How does a small protein grip a surface where positive charges are mixed with hydrophobic side chains? That is the problem posed by this site on a bacterial HTH gntR-type domain-containing protein. Its arginines and lysines need water or polar partners, while the valine, methionine and tyrosine among them offer surface to bury.

The target sequence is: MIIELDMSSDIPIYVQLRNQIVKGIGKGELKADEKLPTVRQLAADAGVNTMTVSKAYQILKNEGFIRTDRRLGAFVADNIDMNKDFCEKLEAELELLSAEACITGMDKETFLNMCS

The starting design, a helical minibinder of 82 residues, is: SNLVRMIIQSPRSDEKKLDVAYDYIVFGLMDEEVDEDEVDELEEFAEEVLKEVKDKALAREYRREFYQLLRQIRRLVRRRNQ

This is the structural model for those sequences.
Amino acid sequence: MIIELDMSSDIPIYVQLRNQIVKGIGKGELKADEKLPTVRQLAADAGVNTMTVSKAYQILKNEGFIRTDRRLGAFVADNIDMNKDFCEKLEAELELLSAEACITGMDKETFLNMCS
Amino acid sequence: SNLVRMIIQSPRSDEKKLDVAYDYIVFGLMDEEVDEDEVDELEEFAEEVLKEVKDKALAREYRREFYQLLRQIRRLVRRRNQ
């Protein structure tokens, strides 16, 4: 897994790591039920401490993108529920992004057309 | 314990066995609240795995990481008990 982190960003490293994994899942580079690296292995690969990885995995688990098992490790979720909690979160995120775009001079319909 | 034996007897490298043991502690905490007794049990689990691993230099290195993790967990448990 290739992980790209921006150490100069205001975005916390554990959020960046969570985002990279979400992108990997969405692009199909990480497949359903695929085994994810151990906490220590990912920490070594990404050049961060193990607590950063632990926090990223906890967030990903809470959001339903991965599942964890004490004995087997972390896996890409095999049945990501797109209907209820995800749809509400997606609407909130898109609303915020569209508002930011609107502040810079773009209306919501133009923004939504760019997502098509 | 049976879990320690399962980890040690697997066909994995010593490094992988230690990584699996580390994950056991981390992911166990995601599913449940732990108390001081469970932290003590996790410490004993970590020591058992460290003792049984053949590569003792690697075990010495991982001991530091295990105790760093357990210290953070114990701090969180004590904060919740205030």
């Amino acid at each position: 897994m290739i992980i790209e982190l921006d150490m100069s960003s205001d975005i916390p490293i554990y959020v960046q790591l969570r985002n990279q994994i979400v992108k990997g899942i969405g692009k199909g580079e990480l497949k359903a039920d695929e085994k994810l690296p151990t906490v220590r292995q990912l920490a070594a690969d990404a050049g961060v401490n193990t607590m950063t990885v632990s926090k990223a995995y906890q967030i990903l688990k809470n959001e339903g993108f991965i599942r964890t098992d004490r004995r087997l490790g972390a896996f890409v979720a095999d049945n990501i529920d797109m209907n209820k909690d995800f749809c509400e979160k997606l609407e909130a995120e898109l609303e915020l992004l569209s508002a930011e775009a609107c502040i810079t001079g773009m209306d919501k319909e133009t923004f939504l057309n760019m997502c098509s | 314990s049976n879990l320690v034996r399962m980890i040690i007897q697997s066909p994995r490298s010593d490094e992988k066995k230690l990584d699996v043991a580390y994950d056991y502690i981390v992911f166990g905490l995601m599913d449940e609240e732990v108390d001081e007794d469970e932290v003590d049990e996790l410490e004993e689990f970590a020591e058992e795995v460290l003792k049984e691993v053949k590569d003792k230099a690697l075990a010495r290195e991982y001991r530091r990481e295990f105790y760093q993790l357990l210290r953070q967990i114990r701090r969180l448990v004590r904060r919740r008990n205030q």

Every structure and every effect on binding here is computed, and none is measured. Each mutant is built on the best design so far, called the baseline, and compared with it.

What does G28Y do, given that Gly28 in the binder's second helix only grazes the target's Arg70?

Prediction: The mutant underperforms badly in silico, and no reliable complex emerges. There is probably too little room here for a tyrosine ring, so glycine stays.

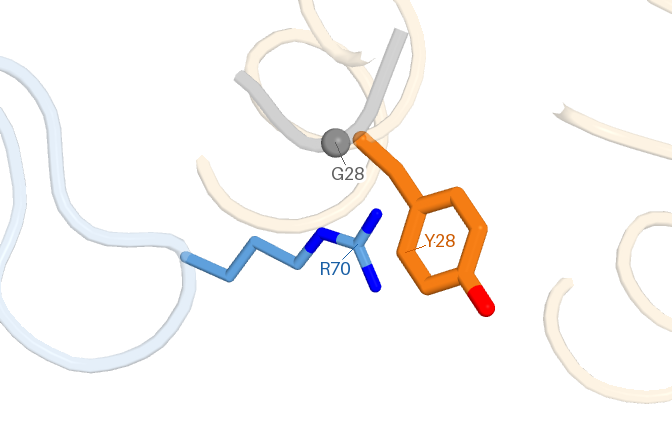
G28Y is shown beside target Arg70, with the old side chain in gray, the new one in orange and the target in blue. These views use one predicted model apiece and draw its polar contacts as dashes; only those that persist from model to model count as bonds in the text.

Met6, in the binder's first helix, brushes the target's Arg71. What follows from M6E?

Prediction: The swap is predicted to strengthen binding and enters the baseline. Glu6 forms a salt bridge with Arg71, a likely improvement on a glancing contact. Elsewhere, binder Lys16 no longer sits near the like charge of target Lys35.

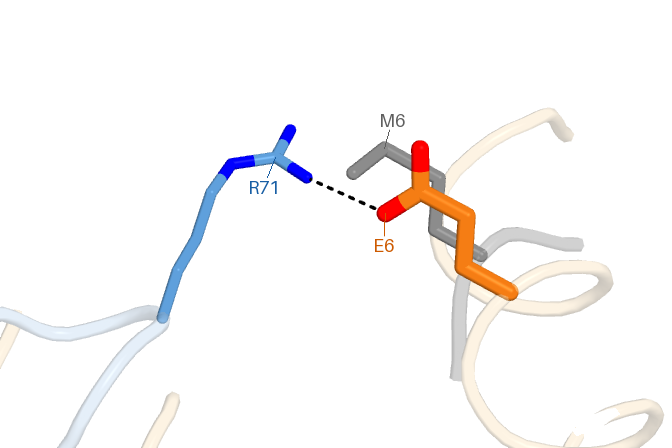
M6E is shown with target Arg71.

Phe27, in the second helix, nestles among the target's Val39, Tyr57, Thr68, Arg70, Gly73 and Ala74. How does F27V fare?

Prediction: It is strongly deleterious in silico, leaving no dependable binding mode, and is dropped. Valine is hydrophobic too, but presumably too short to fill the pocket that holds the ring.

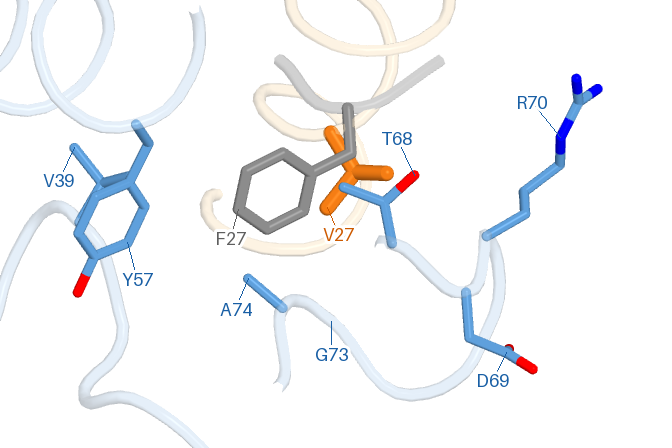
F27V is shown among target Val39, Tyr57, Thr68, Arg70, Gly73 and Ala74.

What about Q72D, in the fourth helix, where the binder's glutamine rests against target Met51?

Prediction: The swap is predicted to be neutral, and the baseline stands. Asp72 makes no lasting contact with the target, which suggests that the glutamine's contact is worth little.

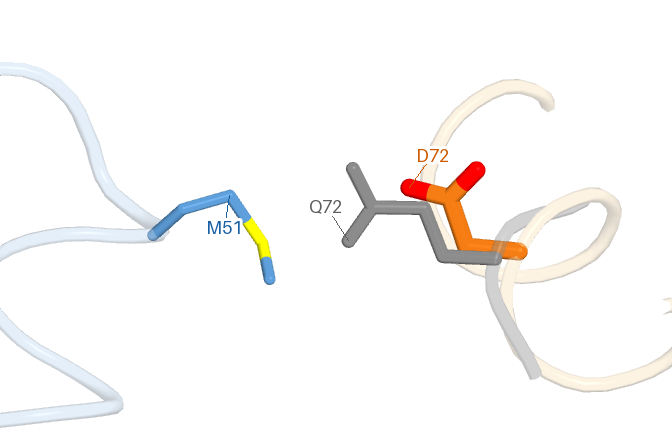
Q72D is shown near target Met51.

Glu65, also in the fourth helix, lies against target Arg40, forms a salt bridge with it and hydrogen-bonds to target Thr50. What is the effect of E65A?

Prediction: Binding is predicted to weaken, so glutamate stays. Alanine hardly reaches Arg40 and can make neither polar interaction, which probably accounts for the loss.

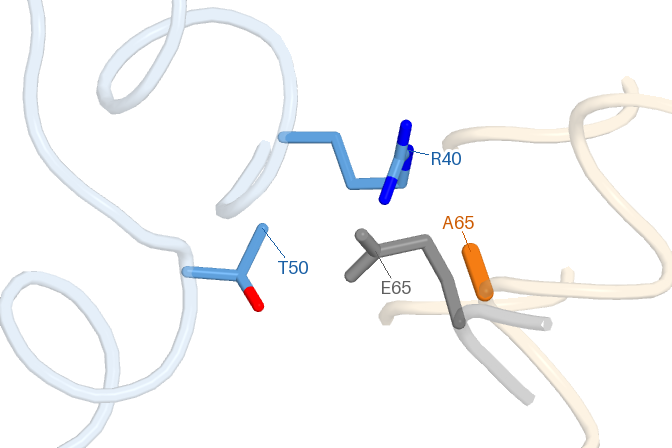
E65A is shown with target Arg40 and Thr50.

Leu3, in the first helix, makes only marginal contact with target Arg71. What comes of L3I?

Prediction: This mutant outperforms the baseline in silico and replaces it. Ile3 settles against Arg71, perhaps because its different branching better fits the hydrocarbon stem of the arginine.

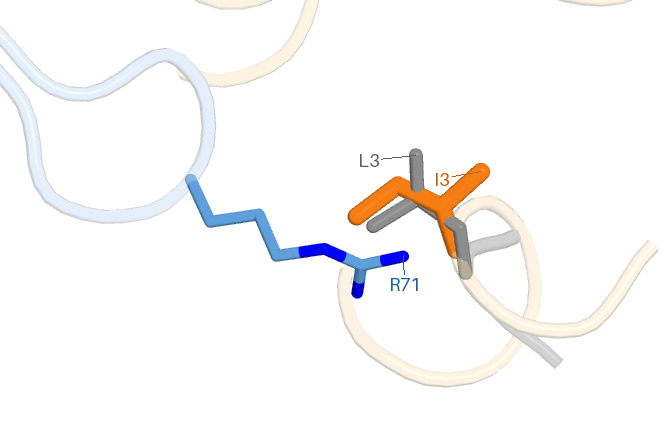
L3I is shown beside target Arg71.

How does the design respond to K16Y, in the second helix, where the lysine just reaches target Gln41?

Prediction: Computed binding is essentially unchanged, and the swap is not kept. Tyr16 skims target Thr38, while binder Glu65 loses its hydrogen bond to target Thr50. Position 16 seems too peripheral for either side chain to matter much.

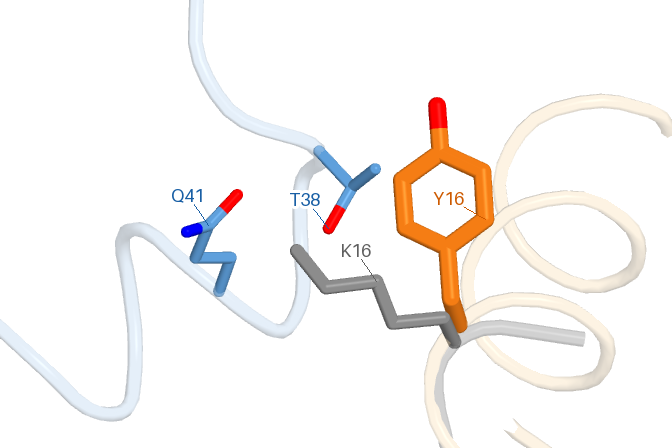
K16Y is shown with target Thr38 and Gln41.

Along the fourth helix, Glu65 bonds with target Arg40 and Thr50, Leu69 leans on target Met51, and Gln72 now only brushes that methionine. What does E65A+L69N+Q72S do?

Prediction: The combination is predicted to be severely deleterious, with no trustworthy complex, and is discarded. It fares worse than E65A did alone, plausibly because hydrophobic cover for Met51 goes too, although the shares of the swaps cannot be separated.

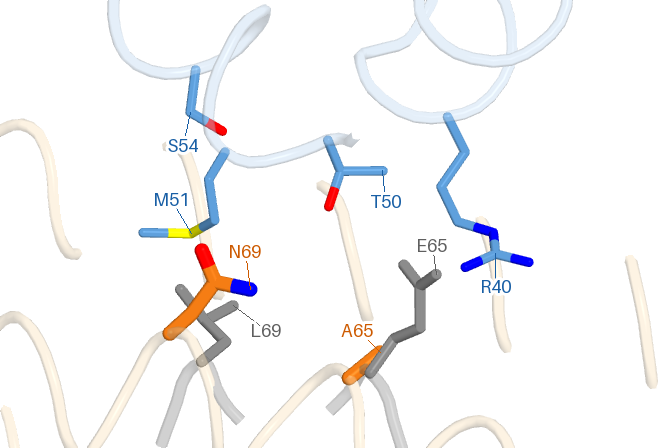
E65A and L69N are shown with target Arg40, Thr50, Met51 and Ser54.

Binder Phe27 occupies its pocket, nearby Met30 lies across target Tyr57, Gln58 and Lys61, and Glu32 in the following loop pairs with target Arg70. What happens with F27E+M30Q+E32Q?

Prediction: Modelled binding weakens sharply, the binder finds no convincing position, and the baseline holds. A charge in the phenylalanine's pocket is a likely cause, but the other swaps also remove a hydrophobic side chain and a salt bridge.

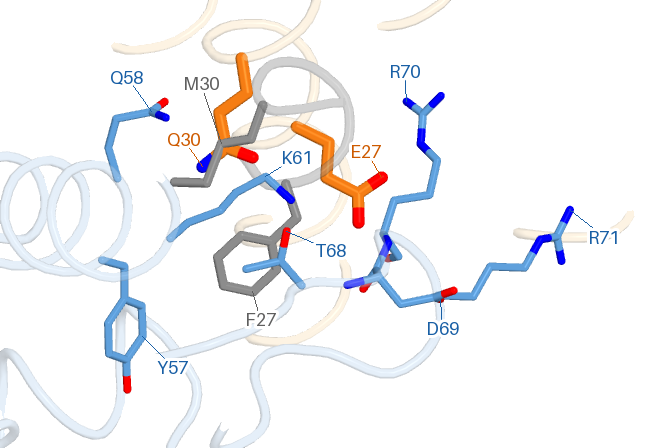
F27E and M30Q are shown with target residues including Tyr57, Gln58, Lys61, Thr68 and Arg70.

Gln9, in the first helix, has no consistent partner on the target. Where does Q9E leave the design?

Prediction: The mutant is neutral in silico and is not carried forward. Glu9 finds no partner either, so extra negative charge alone seems to offer little. The hydrogen bond from binder Glu65 to target Thr50 again disappears without evident cost.

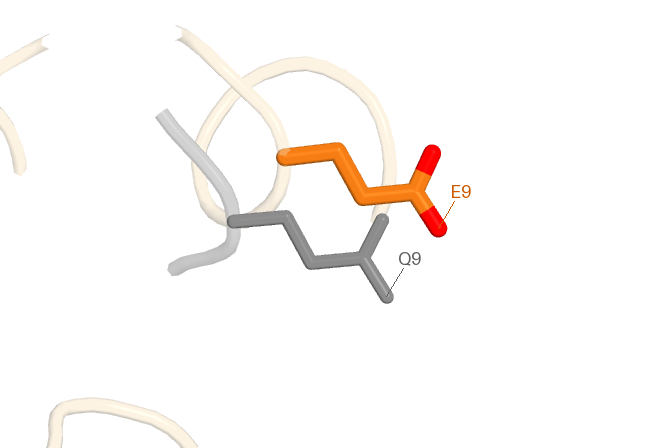
Q9E is shown, with no target residue close enough to draw.

Asp23, in the second helix, sits against target Thr38 and hydrogen-bonds to the backbone of target Val39. What should we expect from D23V?

Prediction: The swap is predicted to weaken binding greatly, and it is rejected. No credible complex forms in the model. Valine cannot accept a hydrogen bond, so it would probably cover a backbone amide while leaving it unpaired.

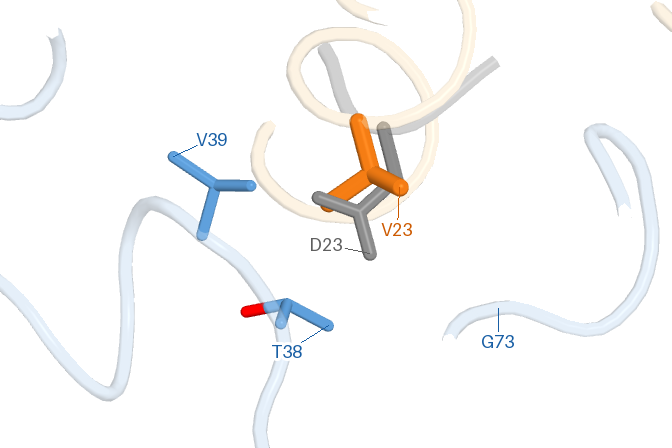
D23V is shown with target Thr38, Val39 and Gly73.

The binder's Asp23, Glu32 and Glu65 engage the target's Val39 backbone, Arg70, and Arg40 with Thr50, respectively. How does D23Q+E32R+E65Q compare?

Prediction: It underperforms by a wide margin in silico, cannot be placed reliably and is set aside. Removing three acids and adding an arginine probably suits this positive surface poorly, though no single swap can be blamed.

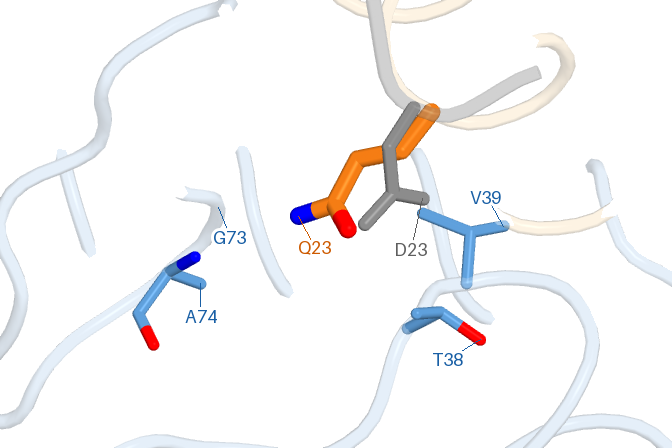
D23Q is shown with target Thr38, Val39, Gly73 and Ala74.

What of E6M+G28A+M30F? In the baseline, Glu6 pairs with target Arg71, Gly28 grazes target Arg70, and Met30 covers target Tyr57, Gln58 and Lys61.

Prediction: The net computed effect is neutral, so none of these swaps is kept. Met6 lies against Arg71, Ala28 meets Arg70, and Phe30 adds target Thr68 to the methionine's contacts. Binder Glu38 gains a salt bridge to Arg70, while binder Glu65 loses its bond to target Thr50. The new contacts may offset the loss of the Glu6 salt bridge.

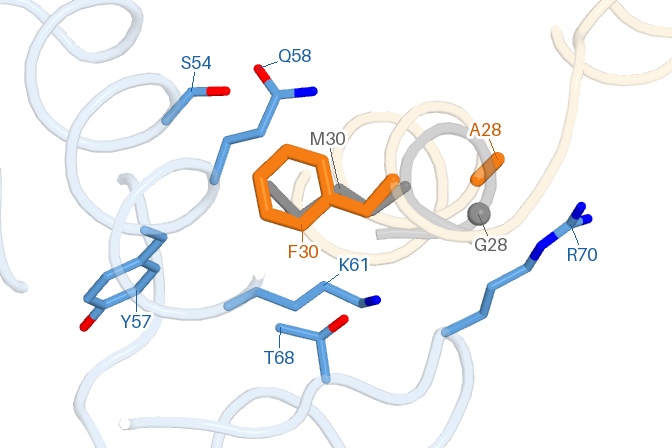
M30F and G28A are shown with target Ser54, Tyr57, Gln58, Lys61, Thr68 and Arg70.

Binder Asp23 holds the target's Val39 backbone, Phe27 fills the adjoining pocket, and Leu69 contacts target Met51. What results from D23P+F27L+L69Q?

Prediction: The mutant is predicted to be highly deleterious, with no well-defined complex, and the baseline remains. Proline may distort the second helix as well as remove a hydrogen bond, leucine is smaller than phenylalanine, and glutamine is polar. Any of these could contribute.

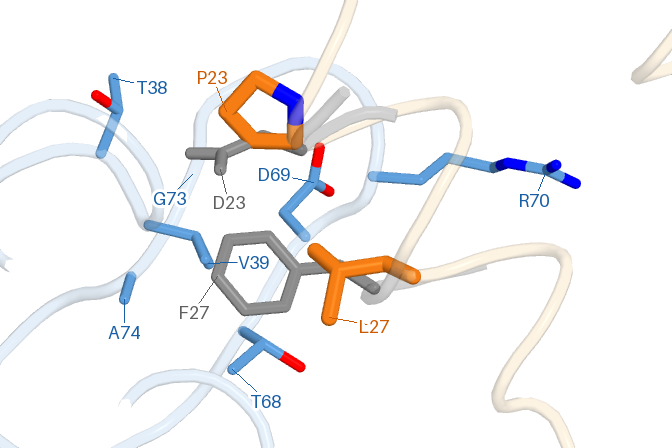
F27L and D23P are shown with target residues including Thr38, Val39, Thr68, Arg70 and Gly73.

Tyr22, in the second helix, contacts target Val39, Arg40 and Thr50, hydrogen-bonding to the threonine. Binder Val53, in a loop, and Ala57, in the fourth helix, have no regular target contact. What does Y22I+V53I+A57R bring?

Prediction: The set is predicted to be beneficial and becomes the baseline. Ile22 keeps contact with Val39 and Arg40, while Ile53 and Arg57 stay out of the interface. Binder Val26 now meets target Val39 and Ser54, although the hydrogen bonds from binder Tyr62 to Arg40 and binder Glu65 to Thr50 are lost. A smaller residue at 22 may let the helix settle closer, but that swap is not tested alone.

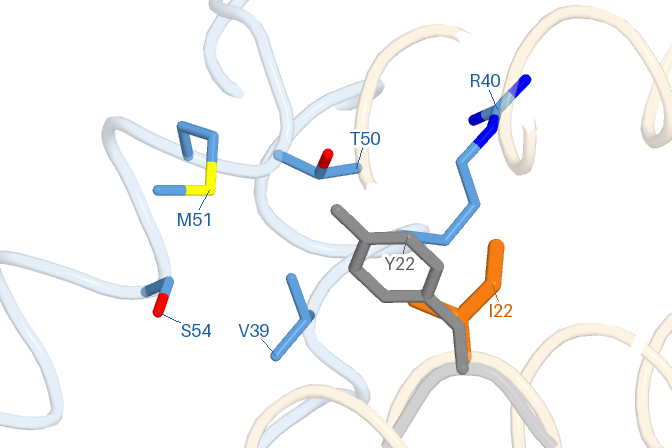
Y22I is shown with target Val39, Arg40, Thr50, Met51 and Ser54.

With binder Ile22 resting on target Val39 and Arg40, what does I22M do?

Prediction: The mutant underperforms in silico, so isoleucine stays. Met22 keeps no stable hold on the target, and the backbone hydrogen bond linking binder Tyr24 to target Arg70 is lost. Flexible methionine may fit this spot less firmly than the stiffer isoleucine or tyrosine.

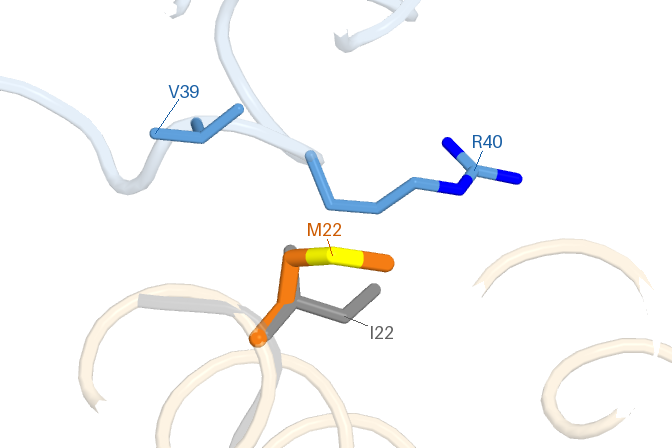
I22M is shown beside target Val39 and Arg40.

The best design overall therefore carries L3I+M6E+Y22I+V53I+A57R. It far outperforms the starting design in silico, and its interface is predicted with confidence.

Its sequence is: SNIVREIIQSPRSDEKKLDVAIDYIVFGLMDEEVDEDEVDELEEFAEEVLKEIKDKRLAREYRREFYQLLRQIRRLVRRRNQ

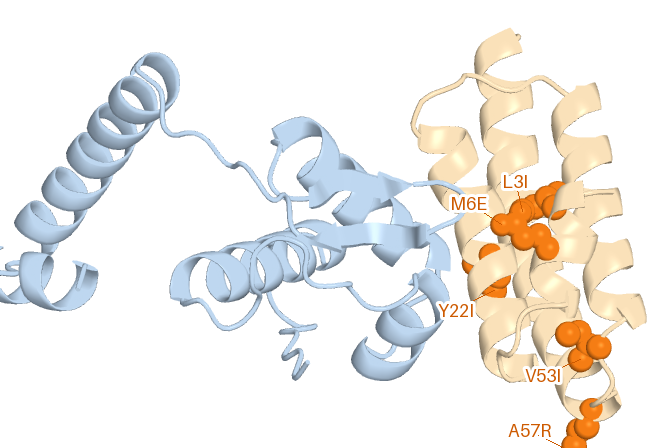
The final complex is shown with the target in pale blue, the binder in pale orange and the side chains that differ from the start as orange spheres.

So what does this target want from a binder? The predictions favor an interface built on the binder's second helix, with an aromatic ring at 27 in the pocket lined by target Val39, Tyr57 and Thr68, and an aspartate at 23 bonded to the Val39 backbone. Hydrophobic side chains support these anchors: isoleucine at 22, valine at 26, methionine or possibly phenylalanine at 30, and, from the fourth helix, leucine at 69 against target Met51.

The predictions also favor acids placed directly opposite the target's arginines, with binder Glu65 facing Arg40 and binder Glu6 facing Arg71, where isoleucine at 3 adds packing. Hydrogen bonds to target Thr50 appear dispensable, and the single swaps at binder positions 9, 16 and 72 change little. The computed results argue against valine at 23 or 27, a bulky ring at 28, methionine at 22, and stripping the acids from the face that meets this positively charged site.